Interviewer: What is the target, and where is the site?

Designer: It is a DUF2591 domain-containing protein from an unclassified Pseudomonas. The site combines helix, strand and loop residues, many near its C-terminus.

Interviewer: The target sequence is: MGGLVEVPVCELTGAALDWAVAAVEGVSVALCPPAYGNGWRVRYELIHCQAKYSPSTEWHHVGPVIEQNRVALRPDSGAWAAGVETSGAPIEWRHASDPLVAICRTVVAHKHGPFIHIPQELI

The starting nanobody is: QVQLVESGGGLVQAGGSLRLSCAASGITVSNSYLAWYRQDPGKQRALVARIGLSGSTIYDDSVKGRFTISRDNAKNTVHLQMNSLKPEDTAVYYCNAYDRSTKQQYWGQGTQVTVSS

Backbone model:
């Protein structure tokens, strides 16, 4: 029900990050309220499909994101760094302990900058 | 020197439409993340609509389906098409840009939108 709140991309995890990826990638999703021990969930908006959209935790969801954006991924000091090729400028690497989180953060930041607006229910 | 200049605000009856425009100089909108914010008296500015480099958009739920943000790279402008206006849409609207080259935010002066019932 609430509005959008601005969040640093470097702090995004979980459902908030999944929602942000959907927003910047044009994936049609809806929010599911907490139930059965779950918090807020991001799901595909198809009437006959109740599957979660979880690119920050599921490789098969992030695969299309990697391919579409040509994401570079590398180990970095015990964690992971991900980047998107930028014409005429050095890659701006985004970091996370989890490689999928790094990938998602770098795509969101590339497309919408270091801050993004997220439904307040997801923070 | 960076400038964002809004136009298109004014008084309109409920159900009507307005098109806000924001002309940018000193930055290139094709290299910027662009947004429209609104401000109600005594409150912080709140996002209305945002458009990214690839054209992907984020809208506040209250305006989805009624407002459309767009950019015109050739004219270096960003627009907000506001349809099916409601009295609740009355606010000062601000153009915002985050430029990837300078890594700074820029704001316009704001334009008043007033929707009468």
């Amino acid at each position: 029900m609430g509005g959008l709140v601005e969040v640093p991309v470097c702090e995004l995890t979980g459902a908030a990050l999944d929602w942000a990826v959907a927003a910047v990638e044009g994936v049609s999703v809806a929010l599911c309220p907490p139930a059965y021990g779950n918090g807020w969930r991001v799901r595909y908006e198809l009437i006959h499909c109740q599957a979660k959209y979880s690119p920050s935790t599921e490789w098969h969801h992030v695969g299309p994101v990697i391919e579409q954006n040509r994401v570079a991924l590398r180990p970095d000091s015990g964690a992971w760094a991900a980047g998107v090729e930028t014409s005429g400028a050095p890659i701006e690497w985004r970091h996370a302990s989890d490689p999928l989180v790094a990938i998602c953060r770098t795509v969101v930041a590339h497309k919408h900058g270091p801050f993004i607006h997220i439904p307040q229910e997801l923070i | 020197q960076v400038q964002l200049v809004e136009s298109g605000g004014g008084l309109v009856q409920a159900g009507g439409s307005l098109r806000l425009s924001c002309a940018a100089s000193g930055i290139t909108v094709s290299n910027s993340y662009l947004a429209w914010y609104r401000q109600d008296p005594g409150k912080q500015r709140a996002l209305v609509a945002r458009i990214g480099l690839s054209g992907s958009t984020i809208y506040d739920d209250s305006v989805k389906g009624r407002f459309t943000i767009s950019r015109d790279n050739a004219k270096n402008t960003v627009h907000l098409q506001m349809n099916s206006l409601k009295p609740e849409d009355t606010a000062v609207y601000y153009c915002n840009a985050y430029d990837r080259s300078t890594k700074q935010q820029y704001w316009g002066q704001g334009t008043q939108v007033t929707v009468s019932s």

How should we read the results?

Designer: Every structure and binding outcome here is a computed prediction, not a measurement. Numbering is sequential along each chain, rather than by an antibody scheme, and mutations are always in the binder.

Interviewer: What does p.Ser56Gly + p.Tyr98Trp + p.Gln105Glu do?

Designer: In CDR2, Ser56 touches target Val24 and hydrogen-bonds to target His112. In CDR3, Tyr98 rests on target Pro114, while Gln105 has no steady partner. The mutant ranks far lower than the start and has no reliable pose. Losing the serine hydroxyl may contribute, but the effects cannot be separated.

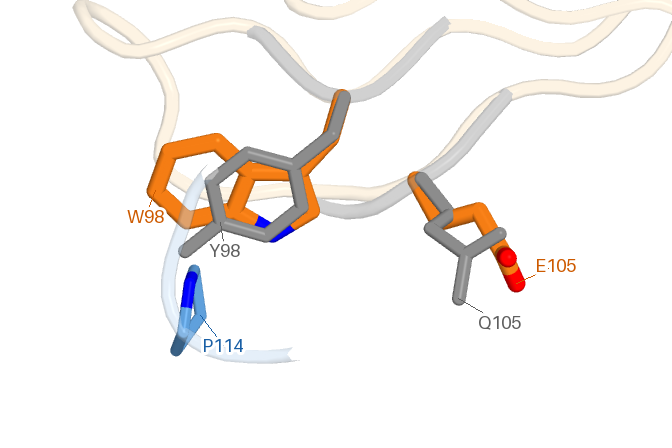
Mutations p.Tyr98Trp + p.Gln105Glu are overlaid on the earlier pose with target Pro114, showing old side chains gray, new ones orange and target residues blue. Throughout, dashed lines are the polar contacts of just the one model drawn; the discussion ignores those that don't recur across predictions.

Interviewer: And p.Ser54Tyr?

Designer: Ser54 in CDR2 lies against target Lys111. By the model, this mutant is far less likely to bind than the start. No convincing placement emerges, perhaps because the ring crowds the loop.

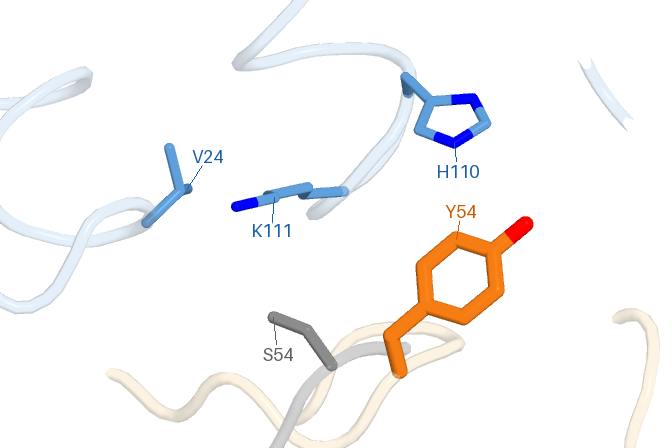
Mutation p.Ser54Tyr appears with target Val24, His110 and Lys111.

Interviewer: What about p.Leu53Ile + p.Ser56Thr + p.Arg100Met?

Designer: Leu53 in CDR2 shares a backbone hydrogen bond with target Lys111, Ser56 meets target Val24 and His112, and Arg100 in CDR3 grazes target Thr86. The ranking falls far below the start, with no dependable pose. Two new beta-branched residues might strain CDR2.

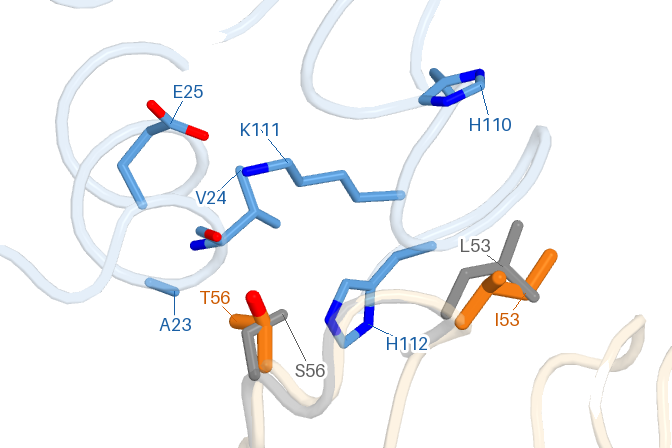
Mutations p.Leu53Ile + p.Ser56Thr are overlaid on the earlier pose near target Val24, Lys111 and His112.

Interviewer: How does p.Ile58Leu + p.Tyr59Leu + p.Arg100Lys fare?

Designer: Ile58 in CDR2 nestles among target Trp19, Ala23, His112 and Ile116. Binder Tyr59 and Arg100 brush target Leu4 and Thr86, respectively. This ranks far lower than the start, and its placement is uncertain. Leucine may fit that largely hydrophobic patch poorly, though it is not tested alone.

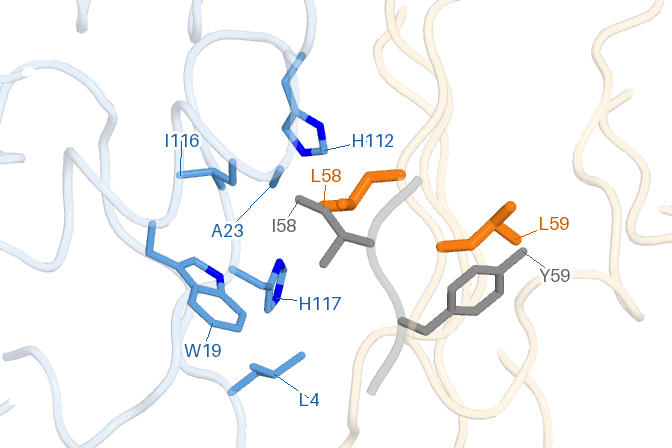
Mutations p.Ile58Leu + p.Tyr59Leu appear with target Leu4, Trp19, Ala23 and Ile116.

Interviewer: What happens with p.Arg50Ser + p.Arg100Ser?

Designer: Arg50 in CDR2 lies against target His112, hydrogen-bonding to its side chain and backbone and to the backbone of target Phe115. Binder Arg100 skims target Thr86. The mutant ranks higher and becomes the current lead. The pose shifts, leaving Ser50 just touching target His112 and Ser100 without a steady partner. Binder Ser54 gains a backbone bond to target Lys111, while Tyr33 in CDR1 loses its contacts with target Ala109, His110 and Lys111. A smaller residue at 50 may let CDR2 settle more comfortably.

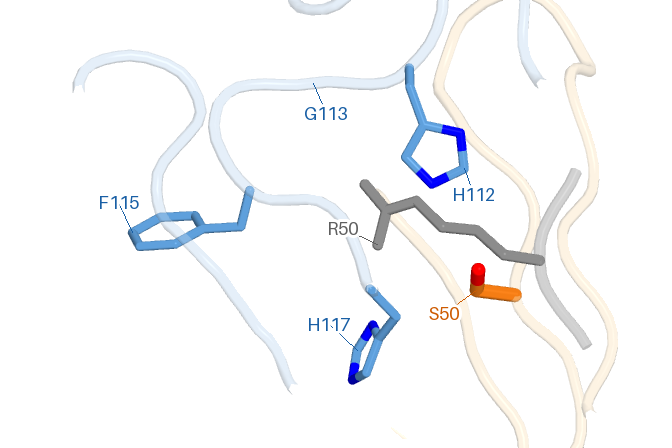
Mutation p.Arg50Ser appears with target His112, Gly113, Phe115 and His117.

Interviewer: And p.Ser54Ala + p.Tyr59Pro?

Designer: Ser54 touches target Lys111 and hydrogen-bonds to its backbone, while Tyr59 grazes target Leu4. The model makes binding far less likely than for the current lead. There is no trustworthy pose, possibly because a bonding hydroxyl goes or proline distorts the strand.

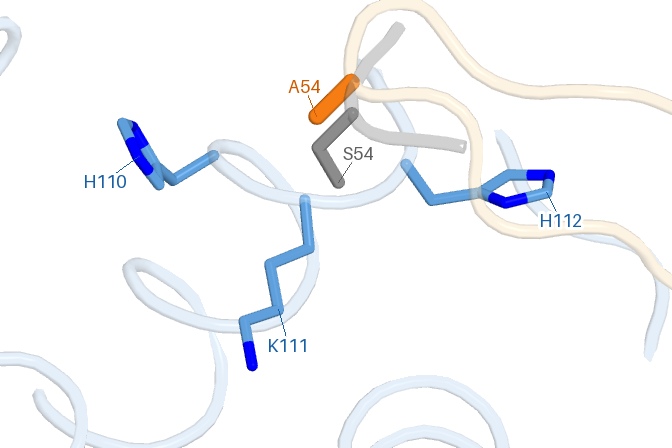
Mutation p.Ser54Ala appears with target His110, Lys111 and His112.

Interviewer: What about p.Ser50Asn + p.Gly55Ser?

Designer: These CDR2 residues lightly touch target His112 and Lys111, respectively. The mutant ranks lower. Asn50 hydrogen-bonds to target His112, Ser55 stays marginal, and binder Asp61 gains contact with target Met1, so the contacts do not explain the drop.

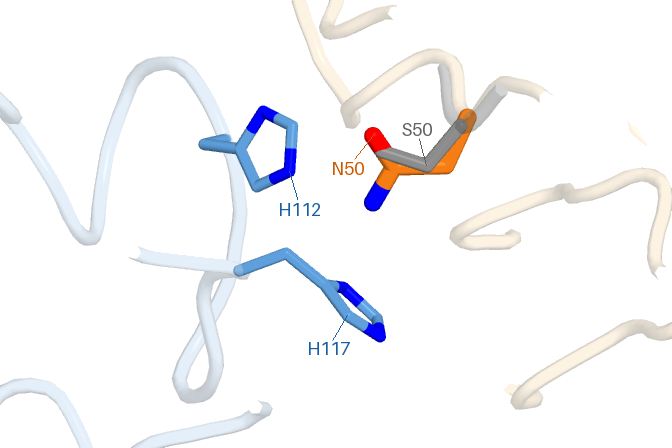
Mutation p.Ser50Asn appears with target His112 and His117.

Interviewer: How about p.Leu53Ile + p.Ser54Pro + p.Tyr98Phe?

Designer: In the current lead, Leu53 shares a backbone bond with target His112, Ser54 bonds to target Lys111, and Tyr98 covers target Pro114 and Phe115. Ranking higher, this mutant becomes the current lead. Ile53 now makes the backbone bond to target Lys111, Pro54 leans on that lysine, and Phe98 keeps target Pro114. Binder Tyr33 regains target His110 and Lys111, framework Tyr37 trades its hydrogen bond with target His117 for packing, and Ser56 loses a bond to target His112. Proline may stiffen the loop usefully, but no single mutation can take the credit.

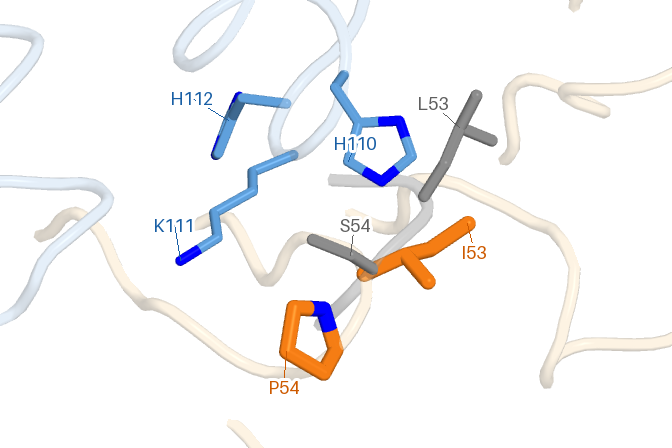
Mutations p.Leu53Ile + p.Ser54Pro appear with target His110, Lys111 and His112.

Interviewer: What does p.Ser50Arg do?

Designer: Ser50 now hydrogen-bonds to target His112. With arginine restored, the design is far less likely to bind, by the model. It finds no reliable pose, suggesting that this arrangement no longer has room for the long side chain.

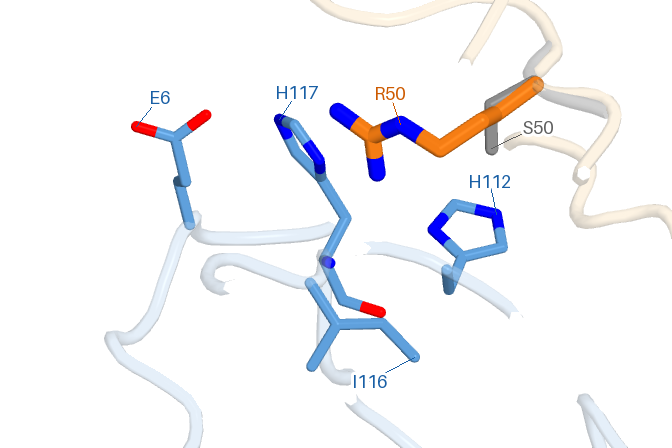
Mutation p.Ser50Arg is overlaid on the earlier pose near target Glu6, His112 and His117.

Interviewer: And p.Ser50Gln?

Designer: It replaces the same serine bonded to target His112, and ranks far lower, with its placement unresolved. Since glutamine is neutral, size seems a likelier problem than charge.

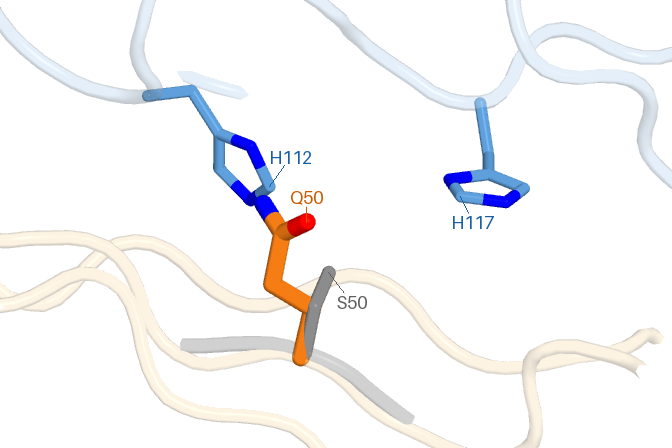
Mutation p.Ser50Gln is overlaid on the earlier pose near target His112 and His117.

Interviewer: What of p.Tyr33Trp + p.Ser50Pro + p.Ser56Gly?

Designer: Tyr33 bonds to the backbone of target His110 and lies along target Lys111 to Gly113. Ser50 bonds to target His112, and Ser56 touches target Val24. The mutant ranks far below the current lead and lacks a credible pose. Each mutation removes a hydroxyl, so lost hydrogen bonding may contribute.

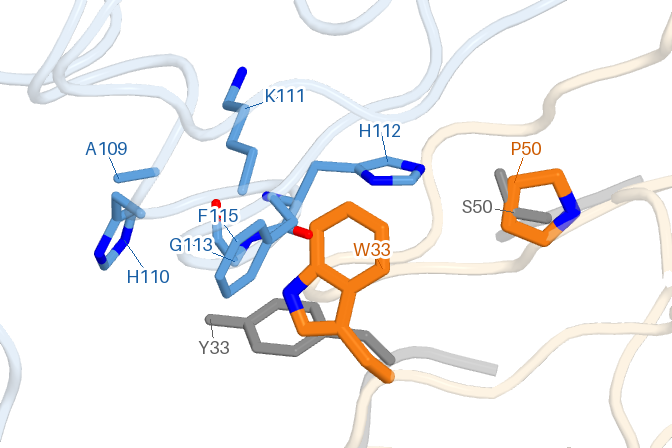
Mutations p.Tyr33Trp + p.Ser50Pro are overlaid on the earlier pose near target His110, Lys111 and His112.

Interviewer: How does p.Thr57Val + p.Lys103Arg fare?

Designer: Thr57 in CDR2 brushes target Ala23, and Lys103 in CDR3 forms a salt bridge with target Glu92. Binding is far less likely, by the model. Yet both contacts persist and binder Ser56 regains its bond to target His112, leaving the result unexplained.

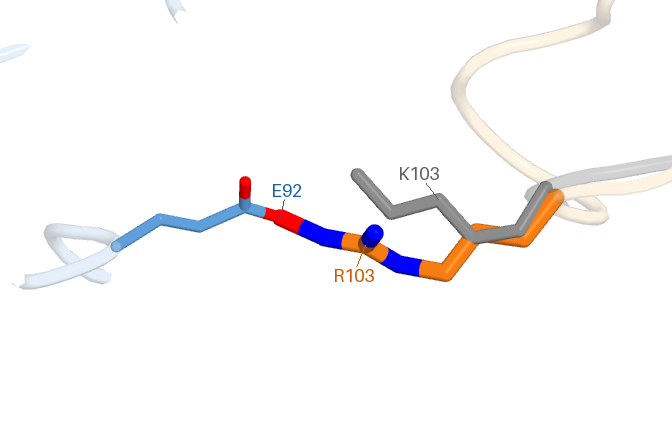
Mutation p.Lys103Arg appears with target Glu92.

Interviewer: And p.Gly52Pro + p.Tyr59Asn?

Designer: Gly52 in CDR2 skims target Lys111 and His112, and Tyr59 skims target Leu4. This mutant ranks far lower and cannot be placed with confidence. Proline may forbid a backbone shape that glycine allows.

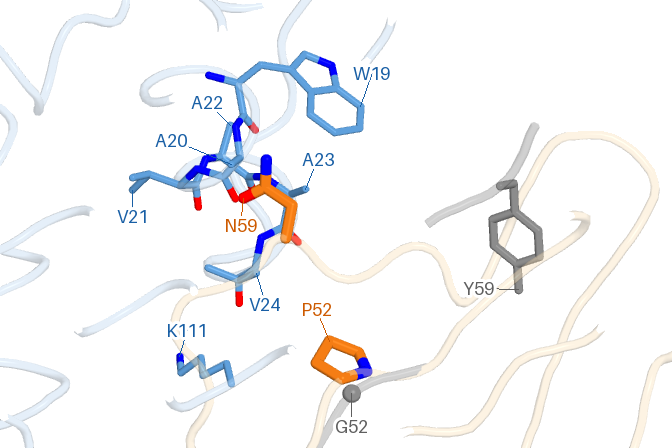
Mutations p.Gly52Pro + p.Tyr59Asn are overlaid on the earlier pose with target Trp19, Ala23, Val24 and Lys111.

Interviewer: What happens with p.Ile53Leu?

Designer: Ile53 shares a backbone bond with target Lys111. The mutant ranks far higher and becomes the current lead. Leucine keeps that bond and adds packing against target His110 and Lys111. Binder Ser56 recovers its bond to target His112, although Pro54 loses contact with target Lys111. Branching farther from the backbone probably lets leucine fit this helix end more closely.

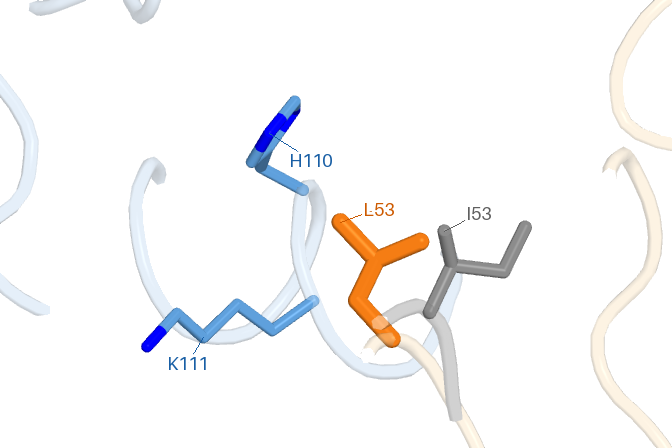
Mutation p.Ile53Leu appears with target His110 and Lys111.

Interviewer: What about p.Ile58Val + p.Phe98Tyr + p.Ser100Arg?

Designer: Ile58 occupies the patch around target Trp19, Phe98 rests on target Pro114, and Ser100 has no steady partner. The mutant ranks about the same, so the current lead stays. Val58 loses target Ala23 but keeps the rest of the patch, Tyr98 retains target Pro114, and Arg100 grazes target Thr86 and His110. Preserving most of the packing may be enough.

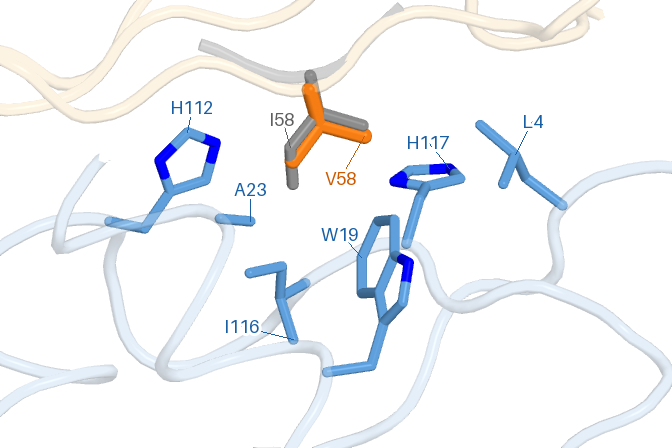
Mutation p.Ile58Val appears with target Trp19, Ala23, His112 and Ile116.

Interviewer: And p.Lys103Arg alone?

Designer: Lys103 pairs with target Glu92. The model rates this mutant far less likely to bind. Arginine hardly touches the glutamate, and binder Leu53 loses its packing against target His110 and Lys111. Both mutants carrying Arg103 rank far lower, with or without the salt bridge, so its bulkier shape may matter more than its conserved charge.

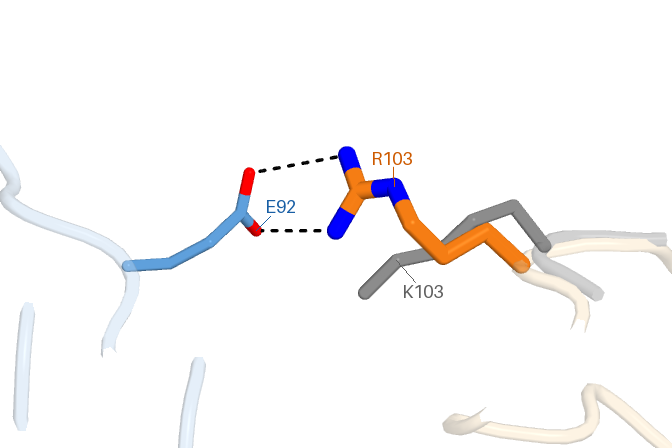
Mutation p.Lys103Arg is shown with target Glu92.

Interviewer: What does p.Gly52Ala do?

Designer: Gly52 lightly touches target Lys111 and His112. Alanine ranks far lower and yields no dependable pose. As with the proline mutant, limited room or a need for glycine's flexibility could be responsible.

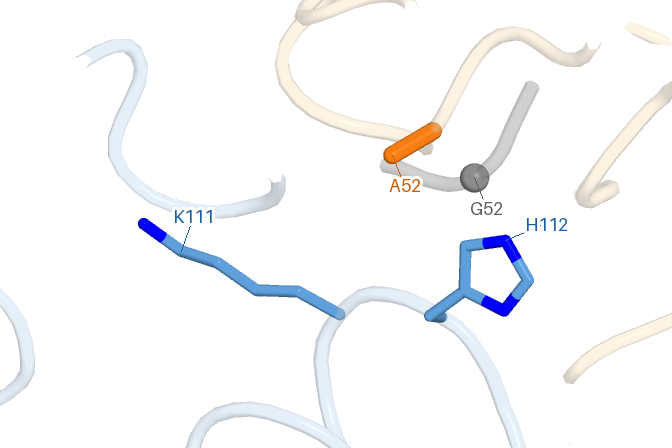
Mutation p.Gly52Ala appears with target Lys111 and His112.

Interviewer: Which design ranks highest overall?

Designer: The one carrying p.Arg50Ser + p.Ser54Pro + p.Tyr98Phe + p.Arg100Ser, with Leu53 restored. It ranks far higher than the start, and its predicted interface is confident.

Its sequence is: QVQLVESGGGLVQAGGSLRLSCAASGITVSNSYLAWYRQDPGKQRALVASIGLPGSTIYDDSVKGRFTISRDNAKNTVHLQMNSLKPEDTAVYYCNAFDSSTKQQYWGQGTQVTVSS

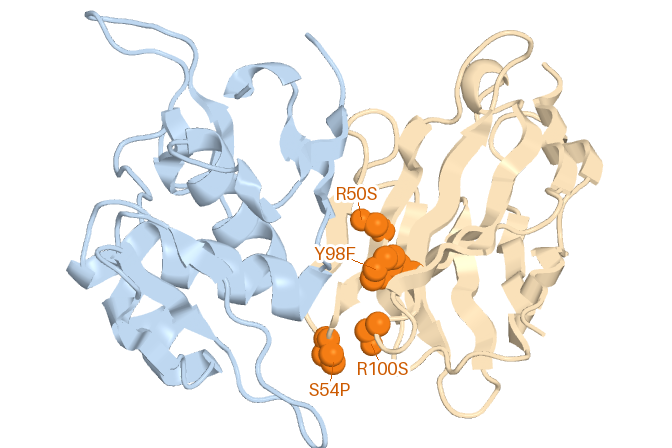
The whole final complex shows the target pale blue, the binder pale orange and side chains that differ from the start as orange spheres.

Interviewer: What does this target want from a binder?

Designer: The predictions favor a close fit of CDR2 around target His110 to His112. That means a small hydrogen-bonding serine at binder positions 50 and 56, glycine at 52, and leucine rather than isoleucine at 53, with proline accommodated at 54. They also favor a branched hydrophobic residue at 58 for the patch around target Trp19, an aromatic ring at 98 against target Pro114, and lysine at 103 opposite target Glu92. Binder Tyr33 bonds to the target backbone, while framework Tyr37 and Leu47 cover target His117.

They disfavor larger side chains at 50 and 52, tyrosine at 54 and arginine at 103. Shape appears to matter enough here that even a conservative swap can greatly change predicted binding.